# Tuning a minibinder against a DUF1905 protein

The target was a DUF1905 domain-containing protein from Prolixibacteraceae.

Target sequence: MTKKFKFEATLINGPFKGVYAEFPFDSHKEFGTKRHVWCQVSIDGHVVSMNLLPNGKGGHWLHLKKEIRDKIGKREGDNITIELQQAPKPRTVEIPDYLQWLLDNDCDMKKYFDKLPISGKKFWIQHIEESKNDDTKVERVNRFFEFLHKHYAHKS

Starting binder sequence: DESEEEEIVKVLLKFLIRFFESGLSPRQVIREFLKSPEFQEFMRALSKRRGFPSVRRPLIKFLIELSKELEEERRQ

Predicted structure:
Amino acid sequence: MTKKFKFEATLINGPFKGVYAEFPFDSHKEFGTKRHVWCQVSIDGHVVSMNLLPNGKGGHWLHLKKEIRDKIGKREGDNITIELQQAPKPRTVEIPDYLQWLLDNDCDMKKYFDKLPISGKKFWIQHIEESKNDDTKVERVNRFFEFLHKHYAHKS
Amino acid sequence: DESEEEEIVKVLLKFLIRFFESGLSPRQVIREFLKSPEFQEFMRALSKRRGFPSVRRPLIKFLIELSKELEEERRQ
């Protein structure tokens, strides 16, 4: 059973012209870590999942991207109401159907894909998906599989 | 003995024969093909080849086009 937190926060400016909401509790005590904590968050009723990030001063805060701020109509200096609950870290990325079908039916390639860190999975999938030409998309899928084979076909 | 192309053709022919016999809609045929032993054999034959990219391109393109058609049907 995961504890829920409810609190109000004032949006403040932070690094890289970002806008943040400070978490007013002791994250180390509450979550047992000084690192990122993956959370499901409700911000003025808008539900989103994001990391509760270390703020460099022993505390933690939420980075409210412009997309979120636009949806709730808030900016730096405004108050927001936050409900927050730790959630299991996502172990998946959104994999396009065609790529999932290829992976599900090639056990070696699936094995290599599973070894690729989540950030690498997201990079390659975005790279494949942003192509606007199907022939280019096919090429990028092939390059991805060549990359996986080249870097992960070796073994213990 | 058997060439890579001959093995692929055999797998596709087995599937096409089942398609003609099935009476299923094109959408159902695709789903059954992707679950079928024929597709699994097809993928294994491809994975055993030298020069992975040259053999997989038609399959990748087919699956990309298929996923688009299925997404469009869901939105209707």

Every structure here was modeled, and every binding outcome was predicted from those models rather than measured.

## 1. M43Y+R56N

In the starting binder, our first incumbent, M43 on helix 3 rested against the target's L102 and N105, and R56 on helix 4 against its F145. In the mutant, the predicted interaction was about preserved, so the incumbent stayed. Neither new side chain could be placed reliably, but neither original seemed indispensable.

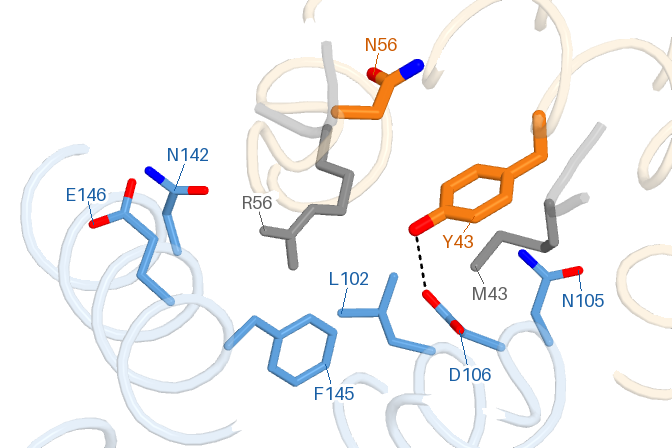
M43Y+R56N, with old side chains in gray, new ones in orange, and target residues including L102, N105 and F145 in blue. Each close-up shows one of several predicted models, with close polar atoms joined by dashes; the description keeps to bonds found in a majority of the models.

## 2. I60F+R74L

On helix 4, I60 nestled among the target's L102, V138 and V141, while R74 had no lasting contact. Relative to the incumbent, the pair seemed to disfavor complex formation in the model. No clear binding position emerged; a phenyl ring may be too bulky for that hydrophobic patch.

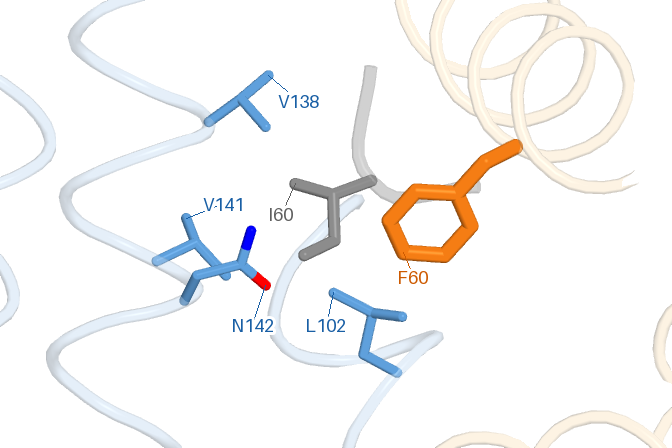
I60F laid onto the incumbent's pose, near target L102, V138, V141 and N142.

## 3. R56K+L59N

R56 leaned on the target's F145, and L59, a helical turn away, on its L102. The mutant's predicted affinity sank below the incumbent's. Its geometry was uncertain, but since R56 had already been replaced without obvious cost, suspicion fell on the polar asparagine at 59.

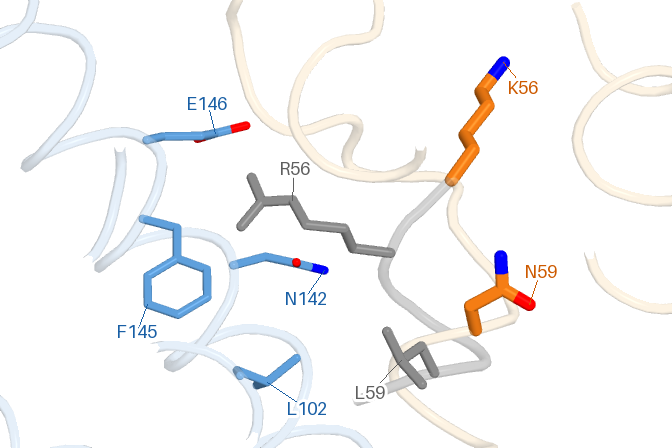
R56K+L59N laid onto the incumbent's pose, near target L102, N142, F145 and E146.

## 4. L34V+M43D

L34 on helix 2 touched the target's W101, and M43 its L102 and N105. Introducing these mutations lowered the computed affinity. The new contacts were unresolved, though a shorter valine might lose the tryptophan, and aspartate is a poor partner for leucine.

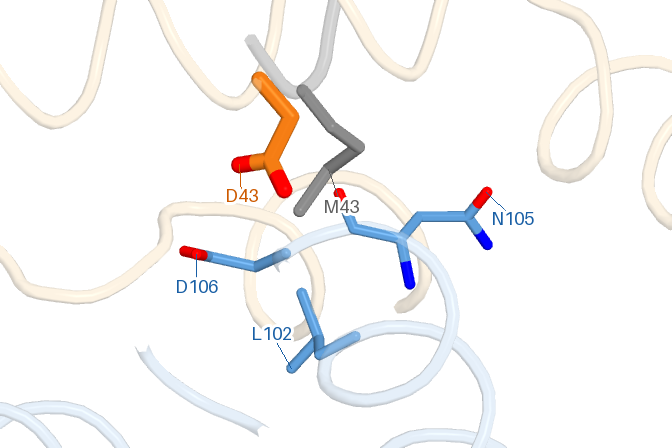
M43D laid onto the incumbent's pose, near target L102, N105 and D106.

## 5. R57Y

R57 on helix 4 lay against the target's V138 and formed a salt bridge with its E139. The predicted binding outlook was likely neutral, and the incumbent remained. The tyrosine's placement was unclear, but the tie suggested that this salt bridge was not essential.

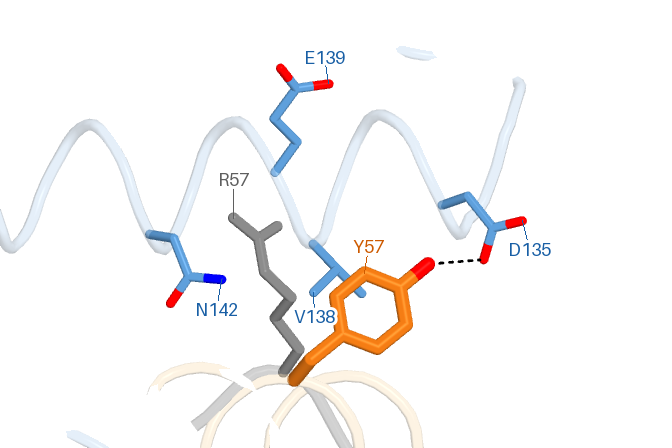
R57Y beside target D135, V138, E139 and N142.

## 6. R31E+L63T

R31 on helix 2 had no consistent partner, whereas L63 on helix 4 met the target's Y98, W101 and L102. In this mutant, the modeled interaction was strengthened, making it the incumbent.

T63 kept the same neighbors, and E31 reached the target's W101. The binder shifted: K68 settled against target D134, while R57 slipped off target V138 and S67 off W101. The smaller threonine may have allowed a better seating, although either mutation could have been responsible.

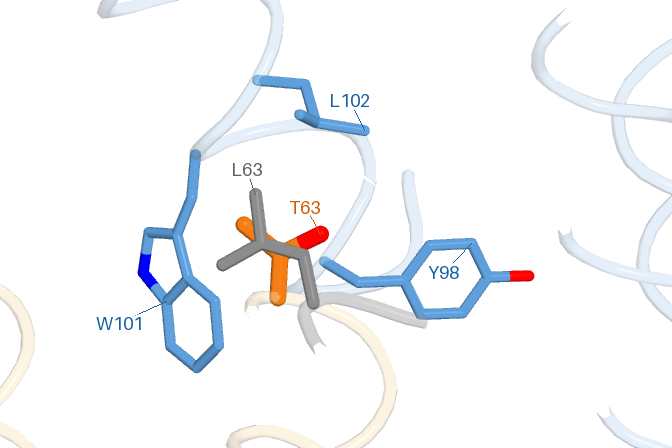
L63T with target Y98, W101 and L102, the old binder laid onto the new pose.

## 7. Q40K+K61R

Q40 on helix 3 hydrogen-bonded to the target's N105, and K61 on helix 4 grazed its V138. Relative to the incumbent, the pair was predicted to favor complex formation, and both were kept.

K40 only brushed N105, but R61 packed against V138 and formed a salt bridge with target D135. The binder's R57 also regained V138. Arginine's longer reach plausibly helped, though it was not tested alone.

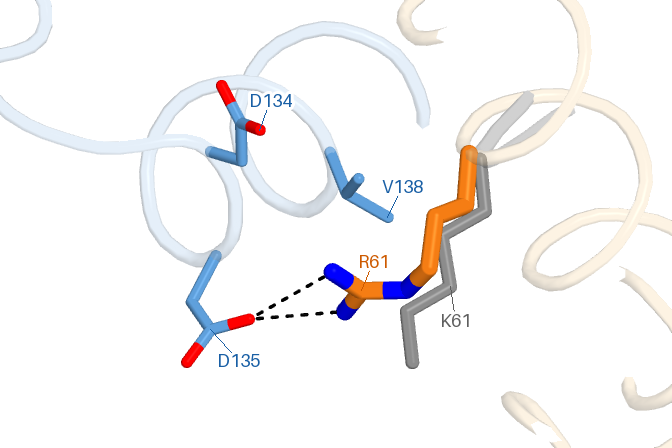
K61R beside target D134, D135 and V138.

## 8. E41R+S67A

E41 on helix 3 made no regular contact, and S67 on helix 4 touched the target's Y98. The mutant's expected affinity fell far below the incumbent's. Without a dependable model of the complex, neither the charge reversal nor the lost hydroxyl could be blamed.

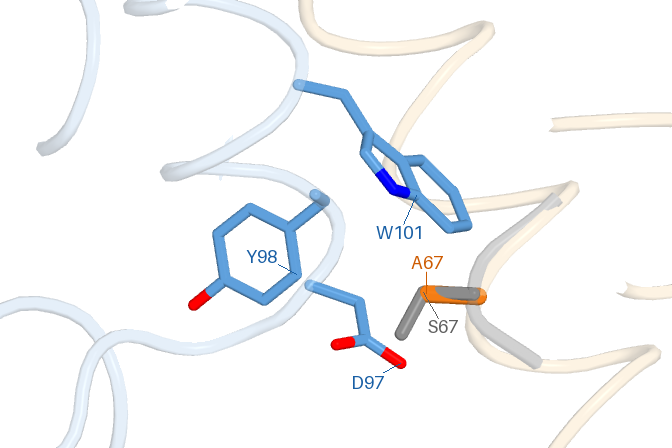
S67A beside target D97, Y98 and W101.

## 9. L59N

This mutation changed only the leucine resting on the target's L102. Introducing it sharply lowered the predicted affinity. The new arrangement was uncertain, but asparagine probably could not replace the hydrophobic packing between leucines, supporting the suspicion from mutant 3.

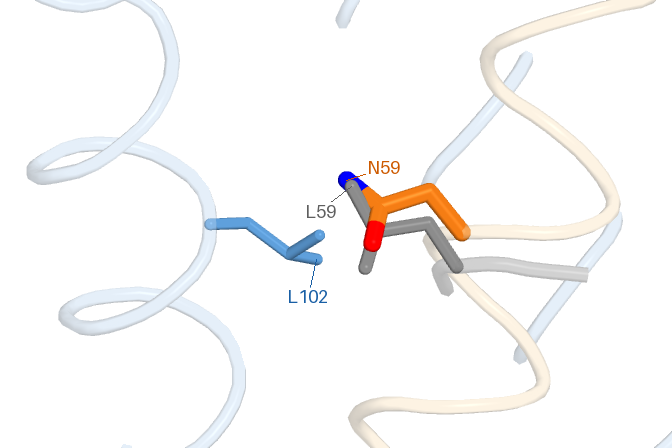
L59N beside target L102.

## 10. E31R+L34M+R61Y+E65Q

E31 skimmed the target's W101, and L34 packed against it. R61 engaged target D135 and V138, while E65 on helix 4 sat near the like-charged target D134. The computed binding outlook was strongly negative.

M34 kept W101 and Q65 hydrogen-bonded to D134, but R31 lost contact and Y61 held only V138. The binder moved, separating its R27 from target D97 and its L66 from W101. The lost salt bridges at 27 and 61 may have outweighed any relief from repulsion.

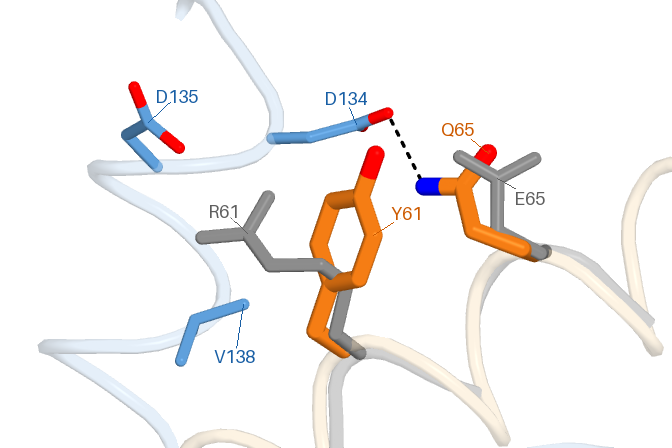
R61Y+E65Q beside target D134, D135 and V138.

## 11. I30V+L59N

I30 on helix 2 contacted the target's W101, and L59 its L102. In this mutant, the predicted interaction was greatly weakened. No trustworthy geometry emerged, and because L59N alone had done similar damage, little could be learned about I30V.

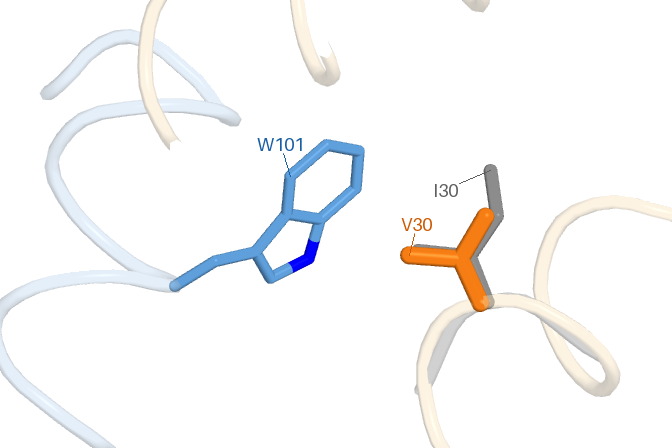
I30V laid onto the incumbent's pose, near target W101.

## 12. E6A+P37E+S67A+E69I

S67 touched the target's Y98, while E6, P37 and E69, on helices 1, 3 and 4, had no stable partners on the target. Relative to the incumbent, the set seemed to favor complex formation in the model, and all were carried forward.

A67 still met Y98, and the others stayed off the target, so contacts did not explain the gain. Alanine's acceptance here pointed toward E41R as the trouble in mutant 8.

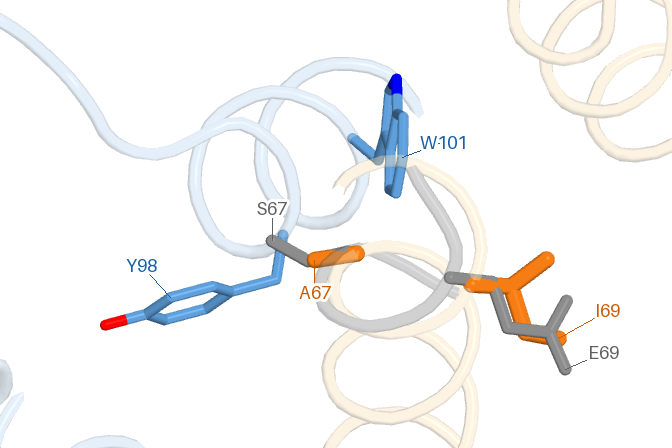
S67A+E69I with target Y98 and W101, the old binder laid onto the new pose.

## 13. I60L+I64F

On helix 4, I60 fitted against the target's L102, V138, V141 and N142, and I64 against its Y98, K137 and V138. The mutant's predicted affinity dropped far below the incumbent's. Its contacts could not be established. Both replacements were hydrophobic, suggesting that shape mattered here as well as greasiness.

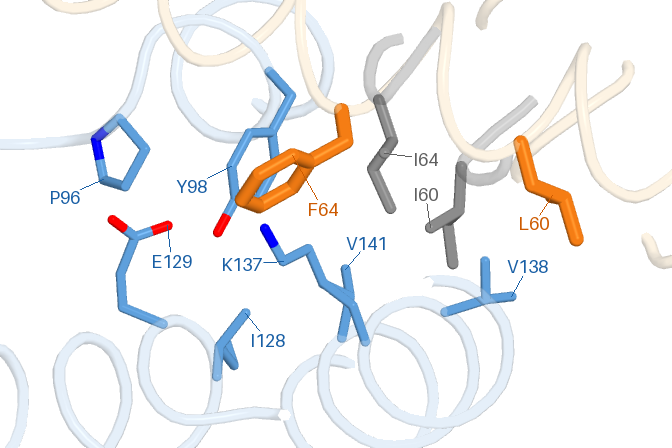
I60L+I64F laid onto the incumbent's pose, with target residues including Y98, K137, V138 and V141.

## 14. R27L+E31K+E65L+A67R

R27 on helix 2 formed a salt bridge with target D97, and E31 now hydrogen-bonded to target W101. E65 lay near the target's D134, and A67 against its Y98. Introducing these mutations lowered the computed affinity steeply. The complex was poorly defined; losing the helix 2 polar contacts or crowding Y98 with arginine could each have contributed.

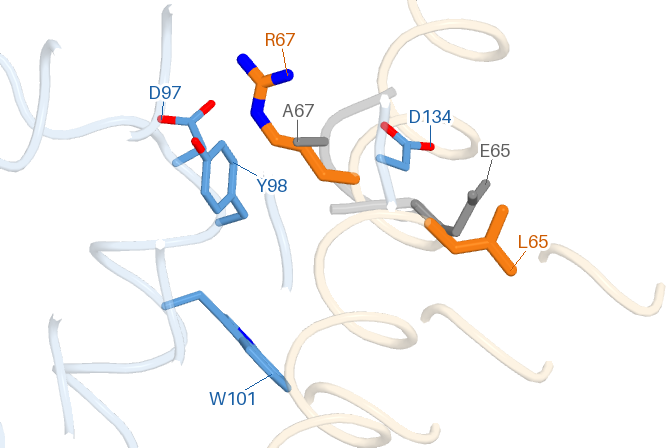
A67R+E65L beside target D97, Y98, W101 and D134.

## 15. P26V+R56Q

P26 on helix 2 had no persistent contact, while R56 lay on the target's F145. The predicted binding outlook was decidedly negative.

V26 stayed off the target, and Q56 traded F145 for a hydrogen bond to target N142. The binder shifted, taking T63 off target W101 and E2 away from the like-charged target D135. Lost packing may have hurt, but R56N had been tolerated in mutant 1, so removing the proline was also suspect.

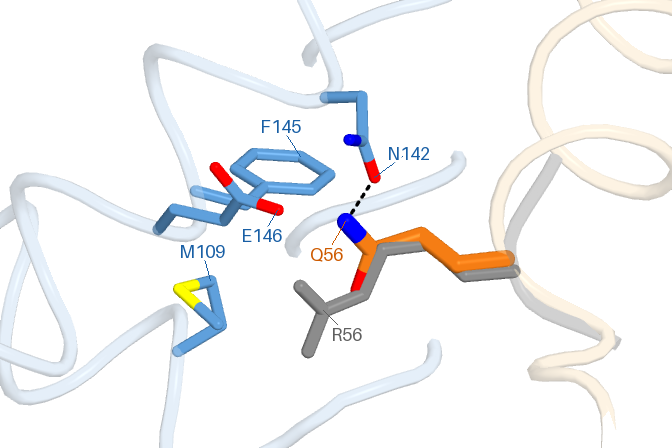
R56Q beside target M109, N142, F145 and E146.

## 16. S25I+R74F

Neither S25, in a loop, nor R74 consistently touched the target. In the mutant, the modeled interaction was weakened.

The new residues made no lasting contact either, yet the binder repositioned. Its M43 and R44 met target N105, and S47 met target D106, while E2, R27 and I30 left target D135, D97 and W101, respectively. The added contacts perhaps failed to repay the loosening of helix 2.

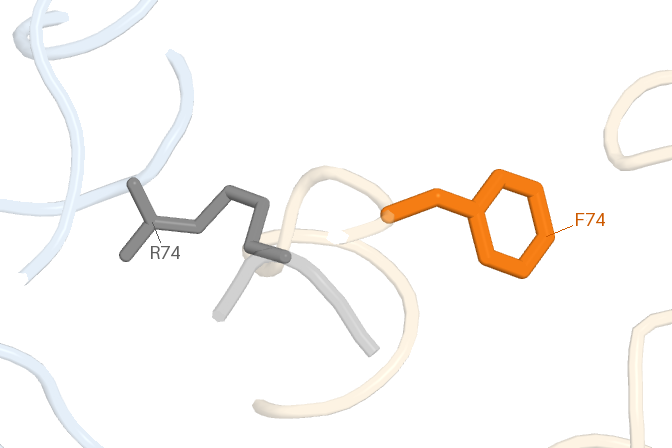
R74F, the old binder laid onto the new pose, with no target residue close enough to draw.

## 17. E31L+I64Y

E31 hydrogen-bonded to the target's W101, and I64 sat among its Y98, K137 and V138. Relative to the incumbent, the pair was predicted to strongly disfavor complex formation. Neither side chain could be located with confidence. Leucine cannot make that hydrogen bond, and an aromatic ring at 64 may have been too large, as in mutant 13.

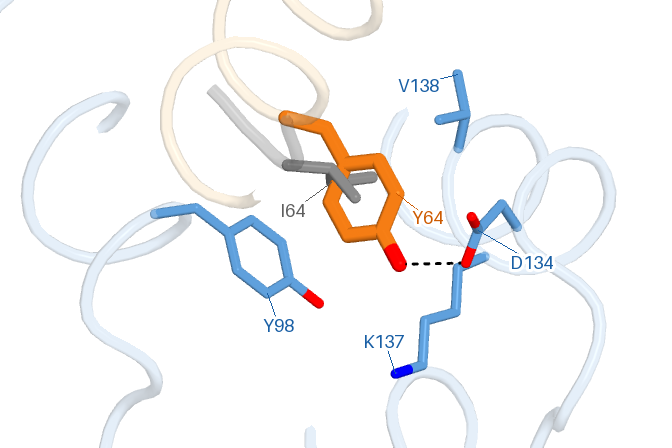
I64Y beside target Y98, D134, K137 and V138.

## 18. S22P

S22 occupied a binder loop with no regular target contact. The mutant's predicted affinity rose above the incumbent's, and it took over. P22 made no such contact either, leaving the gain unexplained at the interface. Proline restricts the backbone and may have steadied the loop.

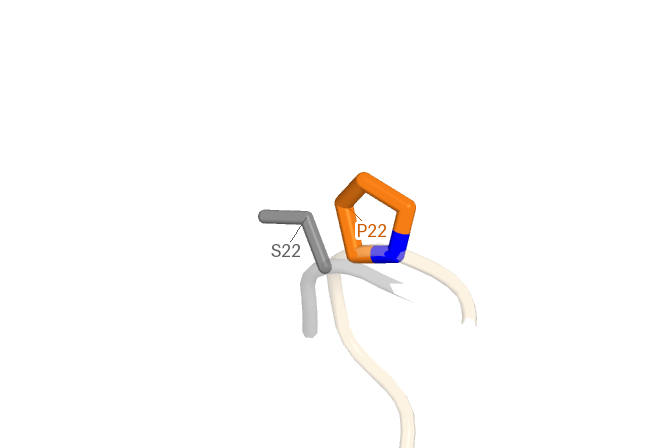
S22P, with no target residue close enough to draw.

## 19. I8G+L70V

I8 on helix 1 lay off the interface, and L70 on helix 4 touched the target's W101. Introducing the pair greatly lowered the expected affinity. V70 still reached W101 and G8 remained out of contact, so no lost partner explained the drop. Glycine may have destabilized helix 1, or valine covered the tryptophan less well.

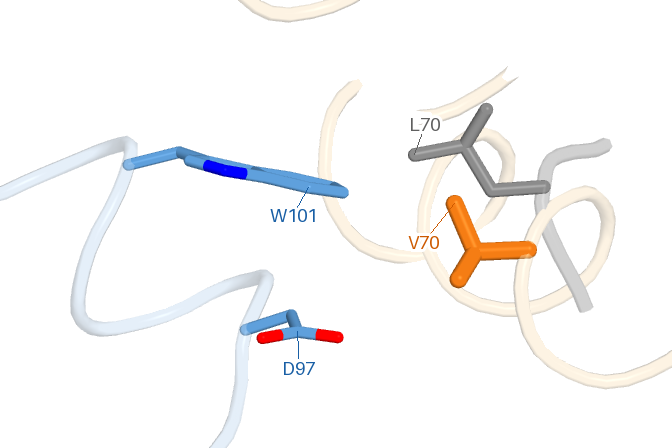
L70V beside target D97 and W101.

## What this target wants

The best design was mutant 18, predicted to bind far better than the start. It carried E6A+S22P+R31E+P37E+Q40K+K61R+L63T+S67A+E69I.

Final binder sequence: DESEEAEIVKVLLKFLIRFFEPGLSPRQVIEEFLKSEEFKEFMRALSKRRGFPSVRRPLIRFTIELAKILEEERRQ

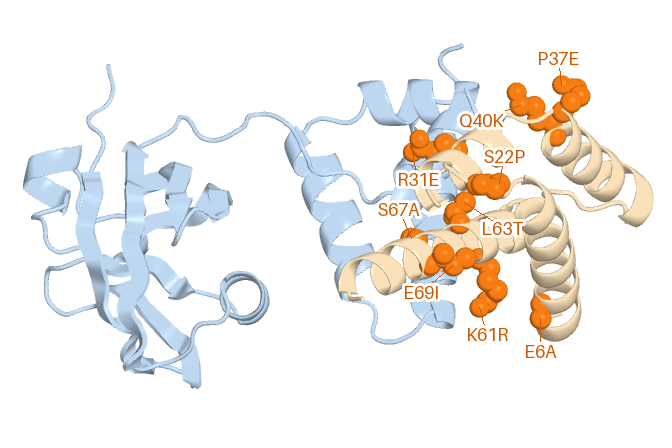
The final complex, with the target in pale blue, the binder in pale orange, and side chains that differ from the start as orange spheres.

The predictions favor a binder whose helix 4 covers the target's hydrophobic Y98, W101, L102, V138 and V141. The clearest case is leucine at binder position 59, where asparagine alone was costly. Combined mutations also support isoleucines at 60 and 64, a compact threonine at 63 and a small residue at 67. The binder's I30, L34, L66 and L70 surround the target's W101, and E31 adds a hydrogen bond.

Around that core, the favored designs pair positive side chains with target acids: R27 with D97, R61 with D135 and K68 with D134. The binder's R57, opposite target E139, appears more replaceable, and the evidence for R56 against target F145 is mixed.

The predictions argue against a polar residue at 59 and, more tentatively, against aromatic rings at 60 or 64, bulk at 67, glycine within helix 1, and giving up the arginines at 27 and 61. They also favor proline at 22, a reminder to look beyond the residues that touch the target.